Nanobody substitutions against a Pontibacter polyhydroxyalkanoic acid system protein

The target was a polyhydroxyalkanoic acid system protein from Pontibacter, or possibly one domain of it. Its site was a largely hydrophobic, methionine-rich surface formed by helices and adjoining loops.

Target sequence: MSKRALYTGVTPEAYNELKSKLQTYGMNLQGNSGRINEKGVNASFNYNPEAKSLEISDLSVGFPASMMISAESLMQRMSEMITKYGGRAEG

Starting nanobody, 117 residues: QVQLQESGGGLVQAGGSLRLSCAASGSVTSSSLLGWYRQAPGKQRELVAVILLGNIRYADSVKGRFTISRDNAKNTVYLQMDSLRPEDTAVYYCNALIETWGVLEYWGQGTQVTVSS

Computed backbone of the complex, before any changes:
Amino acid sequence: MSKRALYTGVTPEAYNELKSKLQTYGMNLQGNSGRINEKGVNASFNYNPEAKSLEISDLSVGFPASMMISAESLMQRMSEMITKYGGRAEG
Amino acid sequence: QVQLQESGGGLVQAGGSLRLSCAASGSVTSSSLLGWYRQAPGKQRELVAVILLGNIRYADSVKGRFTISRDNAKNTVYLQMDSLRPEDTAVYYCNALIETWGVLEYWGQGTQVTVSS
């Protein structure tokens, strides 16, 4: 089952910090929009710097990452990180 | 940082056995996914076996012949290879996937296994 989340309050500075942190975990977000496809983790992302919004959509987790983490848990970890950088999850 | 050191490869006759070891260091924990992949000449690297907290997955081609096991105290993963066949000839790579986000991956240098007919 794929997952979606929307975050607001993500300033451009916070987004750049988030990209840098995700790179240390092996996930490379290039630019403001695109796809992640790493080790079974699949998702689309779209960051709007004017609205300060980041959308993560169509998140799914397959092999080998699914041996370690569910899509639900990954989304929760993402929300925790984005909130740490000042973002707010929208409902 | 993670370092993976394979050992135990070599030349063996068909029907024989080998045991591979991979010593892991650095940030590998009991919650890390450890395992073995292999690459035969002219082929893509393929899954052999992986293990995490008692959960094990084998490639169909090795089920019943290969056994993966793990010693968390030594931070070492093993591959017992029995009933070896010439088609098992490959470089065998140790692999670790770290728990933090499920995508941070490390590889060993590889160890050659050659099975003669």
């Amino acid at each position: 089952m794929s997952k979606r989340a929307l975050y607001t309050g993500v300033t451009p500075e916070a987004y750049n910090e988030l990209k840098s942190k995700l790179q240390t975990y092996g996930m490379n977000l290039q630019g403001n929009s695109g796809r992640i496809n790493e080790k079974g983790v699949n998702a689309s992302f779209n960051y709007n710097p004017e609205a300060k919004s980041l959308e993560i959509s169509d998140l799914s987790v397959g092999f080998p990452a699914s041996m370690m983490i569910s899509a639900e848990s990954l989304m929760q970890r993402m929300s925790e990180m984005i909130t740490k950088y000042g973002g707010r999850a929208e409902g | 940082q993670v370092q993976l050191q394979e050992s135990g490869g070599g030349l063996v006759q068909a029907g024989g056995s080998l045991r591979l070891s991979c010593a892991a260091s650095g940030s590998v924990t009991s919650s890390s996914l450890l395992g073995w992949y292999r690459q035969a000449p002219g082929k893509q690297r393929e899954l052999v076996a992986v293990i995490l907290l008692g959960n094990i997955r084998y490639a169909d081609s090795v089920k019943g012949r290969f056994t993966i096991s793990r010693d968390n105290a030594k931070n070492t993963v093993y591959l017992q290879m029995d009933s070896l066949r010439p088609e098992d000839t490959a470089v065998y790579y140790c692999n670790a996937l770290i728990e933090t986000w499920g995508v941070l991956e490390y590889w060993g240098q590889g160890t050659q296994v050659t099975v003669s007919s």

All structures and effects here were computed, and none was confirmed by experiment. Numbering is sequential along each chain and follows no antibody scheme.

In the starting model, binder Leu33, Leu47, Val50, Leu52, Arg57 and Leu97 covered a patch made of target Phe63, Pro64, Met67 and Met68. In the binder's CDR3, Trp101 lay among target Leu22, Tyr25, Met27, Leu74, Arg77, Met78 and Met81, while Glu105 formed a salt bridge with target Lys39. Each step was made on the baseline, the best design up to that point, and compared with it.

1. In silico, the S31Y, L52Y, L97S and G102V variant's affinity fell far below that of the start, which remained the baseline. Binder Leu52 in CDR2 and Leu97 in CDR3 had rested against target Met68, which binder Ser31 and Gly102 only grazed. The variant could not be placed reliably, so lost hydrophobic contact and crowding were only possible explanations.

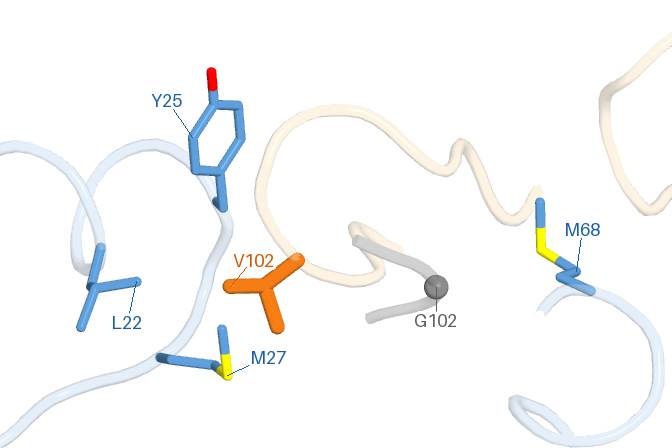
G102V, laid onto the earlier pose, with the old residue in gray, the new in orange and target Leu22, Tyr25, Met27 and Met68 in blue. In every panel, a dashed line is a polar contact in that particular model; a bond that most other predictions lack is treated as absent in the text.

2. When W101V was applied, predicted binding strengthened greatly, and this variant became the baseline. Valine kept only target Tyr25 and Arg77 from the tryptophan's broad footprint, but added a backbone hydrogen bond to Arg77. Binder Glu99 gained packing against target Ile69 and Arg77, and binder Thr100 bonded to the backbone of target Tyr25, although the salt bridge to target Lys39 was lost. The smaller residue may have let this version of CDR3 settle more favorably.

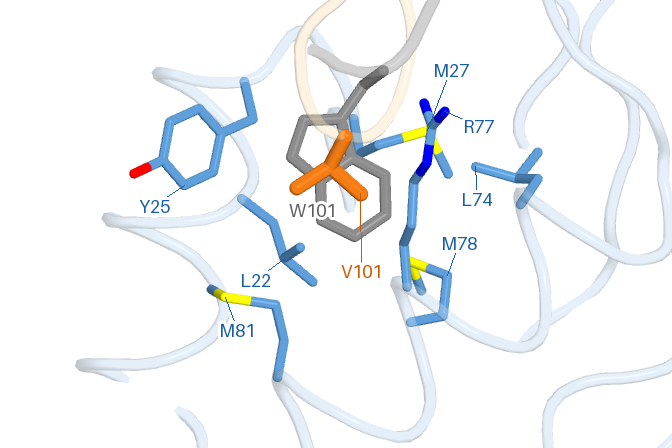
W101V among target Leu22, Tyr25, Met27, Leu74, Arg77, Met78 and Met81.

3. R57K, L97F, T100N and G102L together appeared highly detrimental to predicted binding and were dropped. In the baseline, binder Thr100 and Gly102 both hydrogen-bonded to the backbone of target Tyr25, while binder Arg57 and Leu97 covered the patch around target Phe63. No dependable pose emerged to show which of these contacts had suffered.

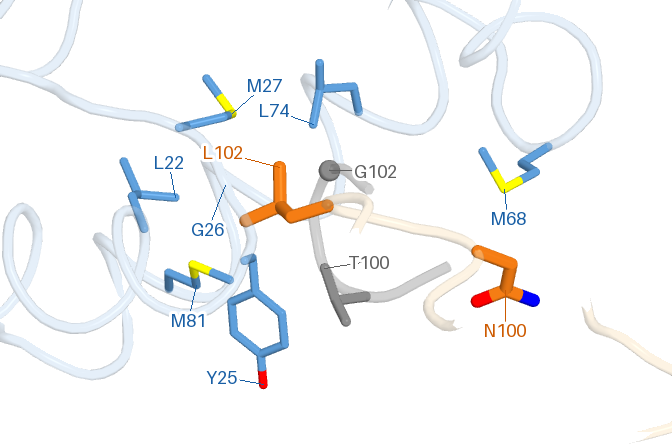
G102L and T100N with target Leu22, Tyr25, Gly26 and Met27.

4. Computed binding strength for the S32M, L33H, N55M and E99F variant was far lower than for the baseline, which stood. Binder Leu33 in CDR1 had lain against target Pro64, Met67 and Met68, and binder Glu99 had paired with target Arg77; the other positions made only glancing contact. A polar histidine may have suited that greasy patch poorly, but the variant's placement was too uncertain to tell.

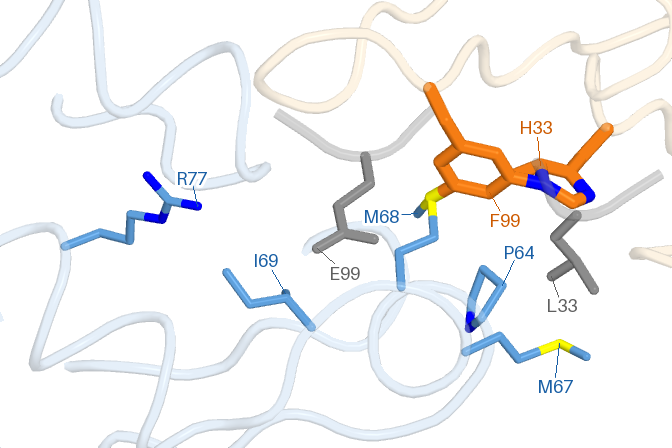
E99F and L33H with target Pro64, Met67, Met68, Ile69 and Arg77.

5. The short version for T100I, V101Y and V103N was much worse predicted binding, and none was kept. Isoleucine removed the binder hydroxyl that had bonded to target Tyr25's backbone, tyrosine added bulk next door, and asparagine put a polar group where binder Val103 had met target Lys39 and Ala65. Any of these could have unsettled CDR3, and there was no trustworthy pose to separate them.

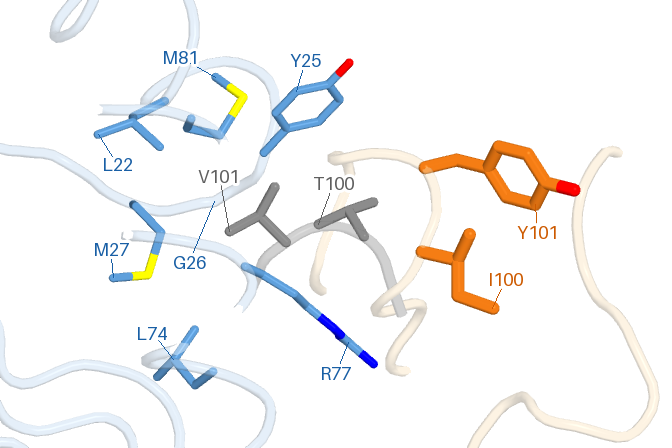
V101Y and T100I, laid onto the earlier pose, with target Leu22, Tyr25, Arg77 and Met81.

6. With V103I alone, affinity declined in silico, so valine stayed. The longer CDR3 side chain retained target Lys39 and Ala65 and also reached Met68. Meanwhile, binder Val101 picked up target Met81 but lost its backbone hydrogen bond to target Arg77. In this loop, the extra packing apparently did not make up for that bond.

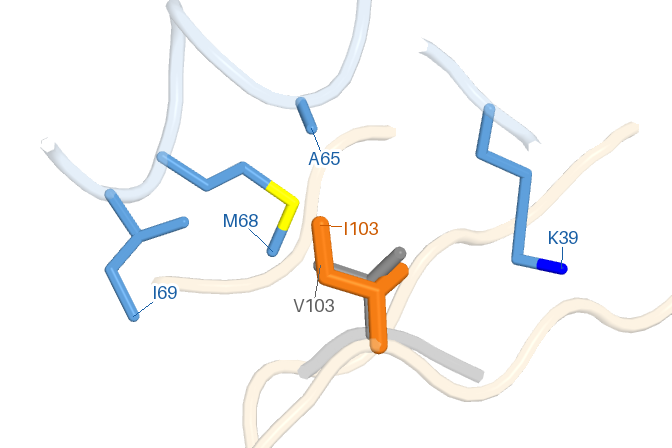
V103I beside target Lys39, Ala65, Met68 and Ile69.

7. When N55V, V101W, G102L and V103I were applied, modelled binding strengthened, and all four entered the baseline. The restored Trp101 lay against target Lys21, Leu22, Tyr25, Arg77, Met78 and Met81, with backbone hydrogen bonds to Tyr25 and Arg77. Binder Leu102 traded glycine's backbone bond for packing against target Tyr25 and Met27, and Val55 in CDR2 engaged target Met67. Binder Ile103 contacted target Lys39, Ala65, Met68 and Ile69, adding a backbone bond to Lys39. Since tryptophan and isoleucine had each done worse than valine earlier, their value probably depended on their neighbors, though no substitution could be credited alone.

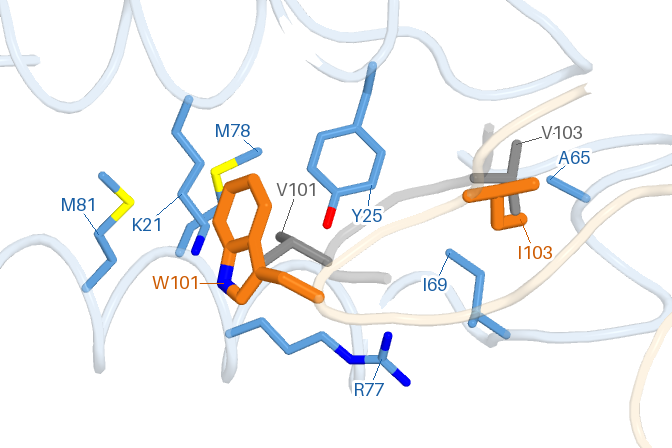
V101W and V103I with target Lys21, Tyr25, Ala65, Ile69, Arg77, Met78 and Met81.

8. L97Y, I98M, L102V and L104Y appeared strongly detrimental to computed binding and were not retained. These CDR3 positions kept much the same partners, except that binder Tyr104 only brushed target Tyr25. However, binder Thr100 and Trp101 both lost hydrogen bonds to that target tyrosine, and Trp101 left target Lys21, suggesting a less well seated loop.

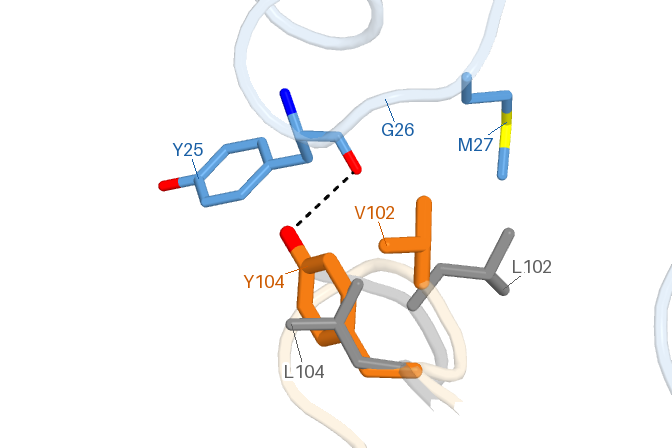
L102V and L104Y, with the old binder laid onto the new pose, beside target Tyr25, Gly26 and Met27.

9. Predicted binding strength for the S31G, L33D, L52I and R57Y variant was much lower, leaving the baseline unchanged. Binder Leu33 and Leu52 had covered target Met67 and Met68, and binder Arg57 had leaned on target Phe63. Burying a charged aspartate against methionines would plausibly be costly, although no reliable complex was available to support that reading.

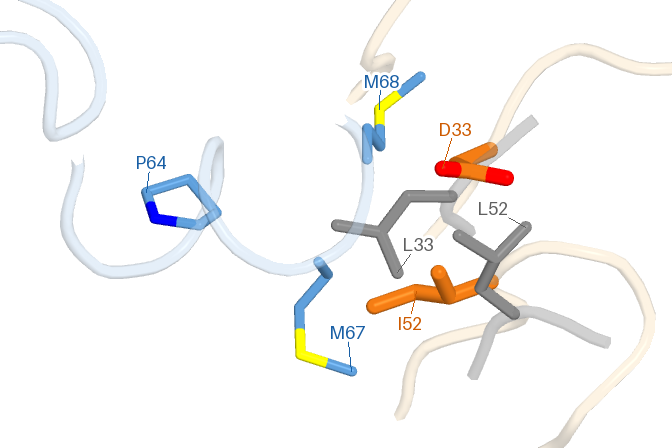
L52I and L33D with target Pro64, Met67 and Met68.

10. For L52F, V55I, L102K and I103L, the prediction came down to far worse binding, and the set was discarded. Binder Phe52 kept its partners, but Ile55 nearly lost target Met67. Binder Lys102 gave up target Met27, and binder Leu103 exchanged target Ala65, Met68 and Ile69 for Val41. The salt bridge to target Arg77 also went. Added charge and altered branching may both have spoiled the fit of CDR3.

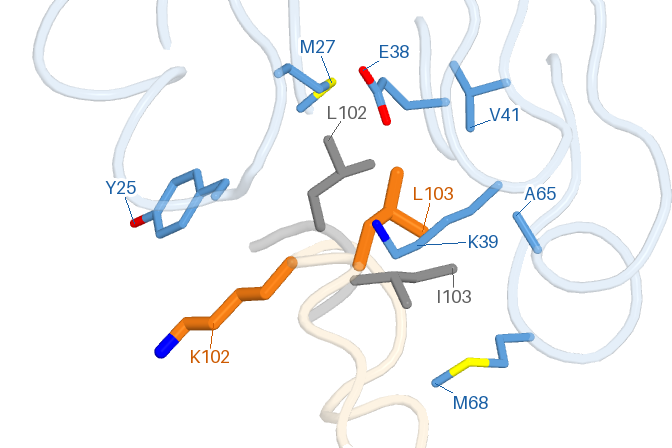
I103L and L102K with target Tyr25, Met27, Lys39, Val41, Ala65 and Met68.

11. In silico, the S32T, L33M, R57F and I103G variant's affinity dropped steeply, and the baseline held. Glycine removed the binder side chain that had spanned target Lys39, Ala65, Met68 and Ile69, and may have loosened the loop. The other substitutions lay around the target's Phe63 to Met68 patch, and without a credible pose the cause stayed open.

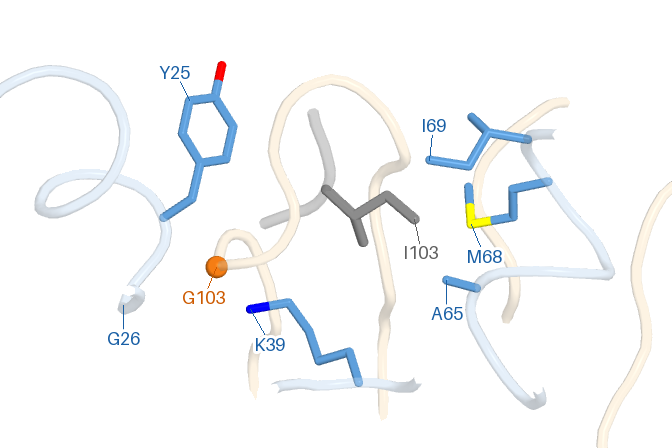
I103G, laid onto the earlier pose, near target Lys39, Ala65, Met68 and Ile69.

12. When L52S, T100M, L102V and I103V were applied, binding was predicted to weaken sharply, so none was carried forward. Three of them shortened binder side chains that had touched target methionines, while T100M removed the hydroxyl suited to bonding with target Tyr25. Thinner hydrophobic coverage was a reasonable guess, but the variant had no well-defined placement.

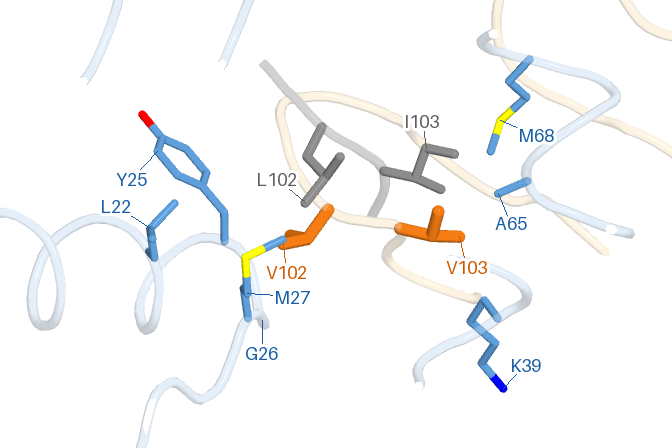
I103V and L102V with target Tyr25, Met27, Lys39, Ala65 and Met68.

13. S31A, L33T, L102P and I103L appeared very harmful to modelled binding and were set aside. Binder Leu102 had lain against target Tyr25 and Met27, and proline there would restrict the backbone and remove its amide hydrogen. Threonine would offer target Met67 and Met68 less nonpolar surface than binder Leu33 had. The complex was too uncertain to check either idea.

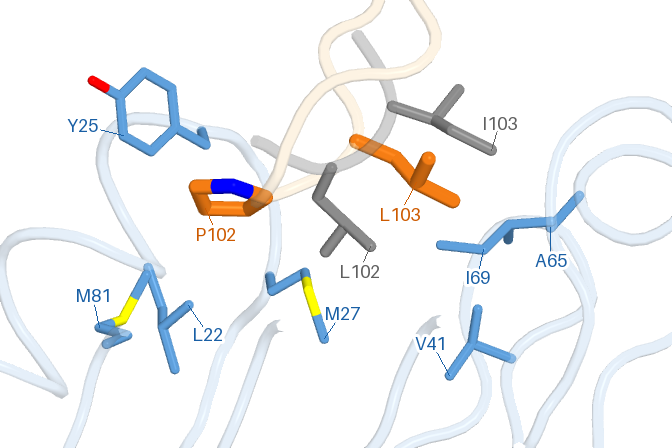
I103L and L102P with target Tyr25, Met27, Val41, Ala65 and Ile69.

14. Computed binding strength for the S31K, G54R and E99L variant was higher, making it the new baseline. Binder Leu99 kept contact with target Ile69 and replaced the salt bridge to target Arg77 with packing. Binder Trp101 now reached target Leu18, though binder Ile103 lost its backbone bond to target Lys39. Lys31 in CDR1 only skimmed target Met68, and Arg54 in CDR2 found no consistent partner. Leucine may have suited the aliphatic stem of the target arginine, but it was never tested alone.

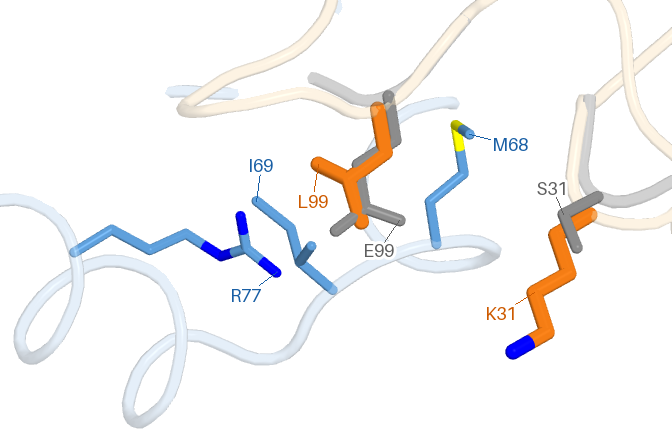
E99L and S31K with target Met68, Ile69 and Arg77.

15. The short version for L104K was no expected change in binding, and leucine was kept. Both side chains at this CDR3 position rested against target Tyr25. Lysine's methylene groups could presumably stand in for leucine while its charge stayed in solvent.

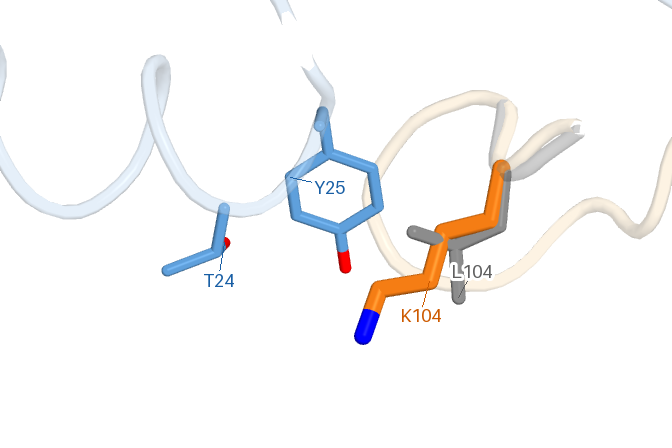
L104K beside target Thr24 and Tyr25.

16. In silico, the I98V, L99E, L102D and I103L variant's affinity declined heavily, and the baseline remained. Binder Ile98 had hardly met the target, and glutamate at binder position 99 had been workable earlier. Suspicion therefore fell more on aspartate facing target Tyr25 and Met27, or on reshaping binder Ile103, but no reliable pose settled the matter.

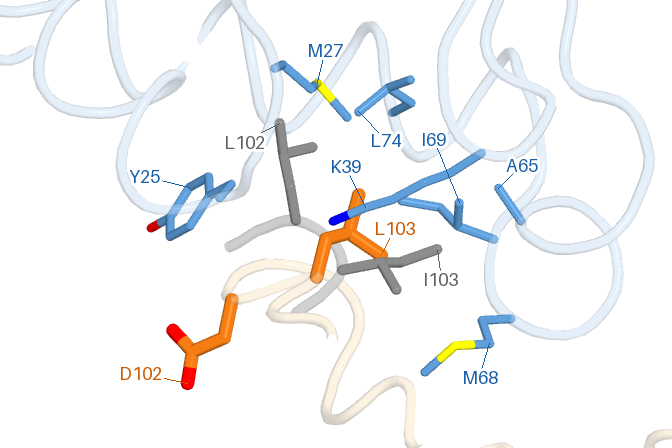
I103L and L102D with target Tyr25, Met27, Lys39, Ala65, Met68 and Ile69.

17. When S32V, L97G, W101F and I103Y were applied, predicted binding weakened greatly, and the variant was dropped. Binder Phe101 kept much of the tryptophan's site but missed target Leu18, Lys21 and the backbone bond to Tyr25. Binder Gly97 surrendered the packing against target Pro64 and Met68, binder Tyr103 swapped target Ile69 for Pro64, and binder Val32 made no lasting contact. The losses probably added up.

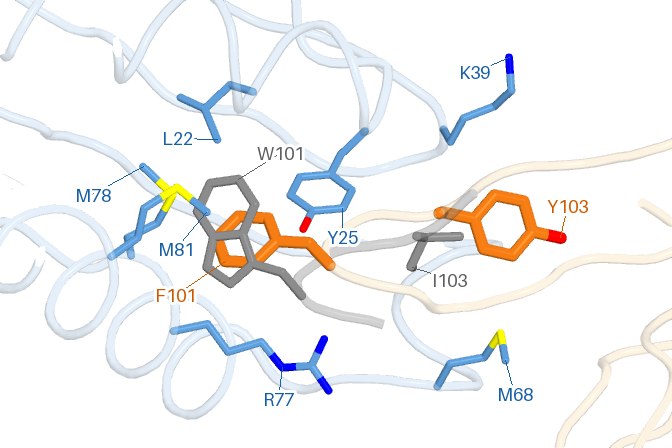
W101F and I103Y with target Leu22, Tyr25, Lys39, Met68, Arg77, Met78 and Met81.

18. R57Q, L97W, L102Y and L104W appeared severely detrimental to computed binding and were not adopted. The aromatics did add contacts: binder Tyr102 reached target Val41 and Leu74 and hydrogen-bonded to Glu38, binder Trp104 bonded to target Tyr25's backbone, and binder Trp97 met target Lys39. Yet binder Gln57 scarcely reached target Phe63, binder Leu99 left target Arg77, and binder Thr100 lost its bond to target Tyr25. These mixed changes did not explain so large a decline.

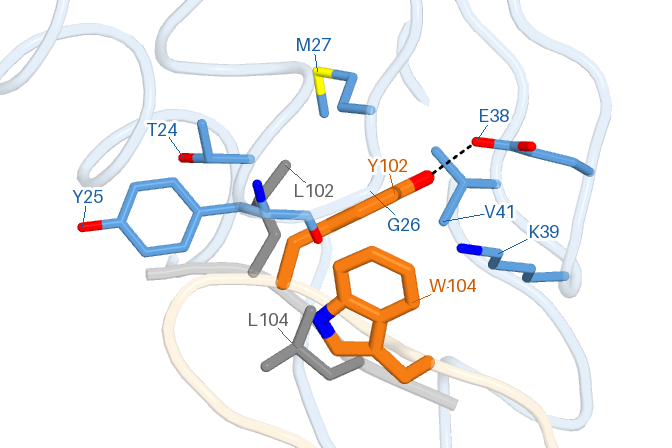
L102Y and L104W with target Tyr25, Gly26, Met27, Glu38, Lys39 and Val41.

19. Modelled binding strength for the L33M, L52I, R57K and I103Q variant was far lower than for the baseline, which was retained. The CDR1 and CDR2 replacements kept or extended their contacts. Binder Gln103, however, lost target Met68 and Ile69, and binder Trp101 slipped away from target Leu18. A polar amide may have been a poor match for the nonpolar surface that isoleucine had covered.

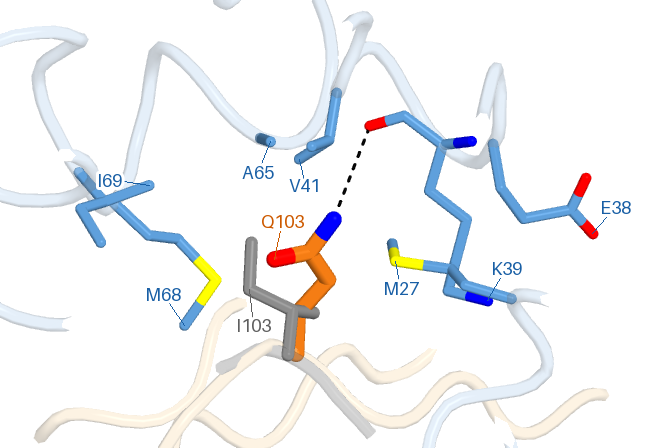
I103Q with target Lys39, Val41, Ala65, Met68 and Ile69.

The best design overall came from step 14. It had a confidently modelled interface and was predicted to bind far better than the start. It carried S31K, G54R, N55V, E99L, G102L and V103I, with binder Trp101 removed and later restored.

Final sequence: QVQLQESGGGLVQAGGSLRLSCAASGSVTSKSLLGWYRQAPGKQRELVAVILLRVIRYADSVKGRFTISRDNAKNTVYLQMDSLRPEDTAVYYCNALILTWLILEYWGQGTQVTVSS

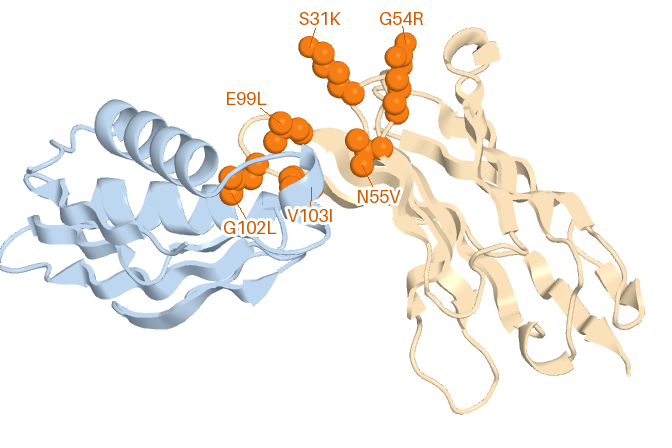
The whole final complex, with the target in pale blue, the binder in pale orange and side chains that differ from the start as orange spheres.

The predictions favored a hydrophobic CDR3 held by hydrogen bonds to target Tyr25 and Arg77. That meant binder Leu99 against target Ile69 and Arg77, a small hydrogen-bonding threonine at binder position 100, binder Leu102 over target Tyr25 and Met27, and binder Ile103 reaching target Ala65, Met68 and Ile69. In that setting binder Trp101 spread across the helical surface around target Leu22 and Met81. With glycine at binder position 102, however, valine was preferred at both 101 and 103, so these residues are best chosen together.

Over target Phe63, Pro64, Met67 and Met68, the favored binder residues were the aliphatic Leu33, Leu47, Val50, Leu52, Val55 and Leu97, along with Arg57, although Leu47 and Val50 were never varied. Positive charge was tolerated at binder positions 31, 54 and 104. The predictions disfavored sets that replaced binder Leu33, Leu52, Arg57, Leu97 or Thr100, put polar or charged residues at 102 or 103, or added several aromatics to CDR3. Those warnings came from combined substitutions, so they apply less firmly to any single residue.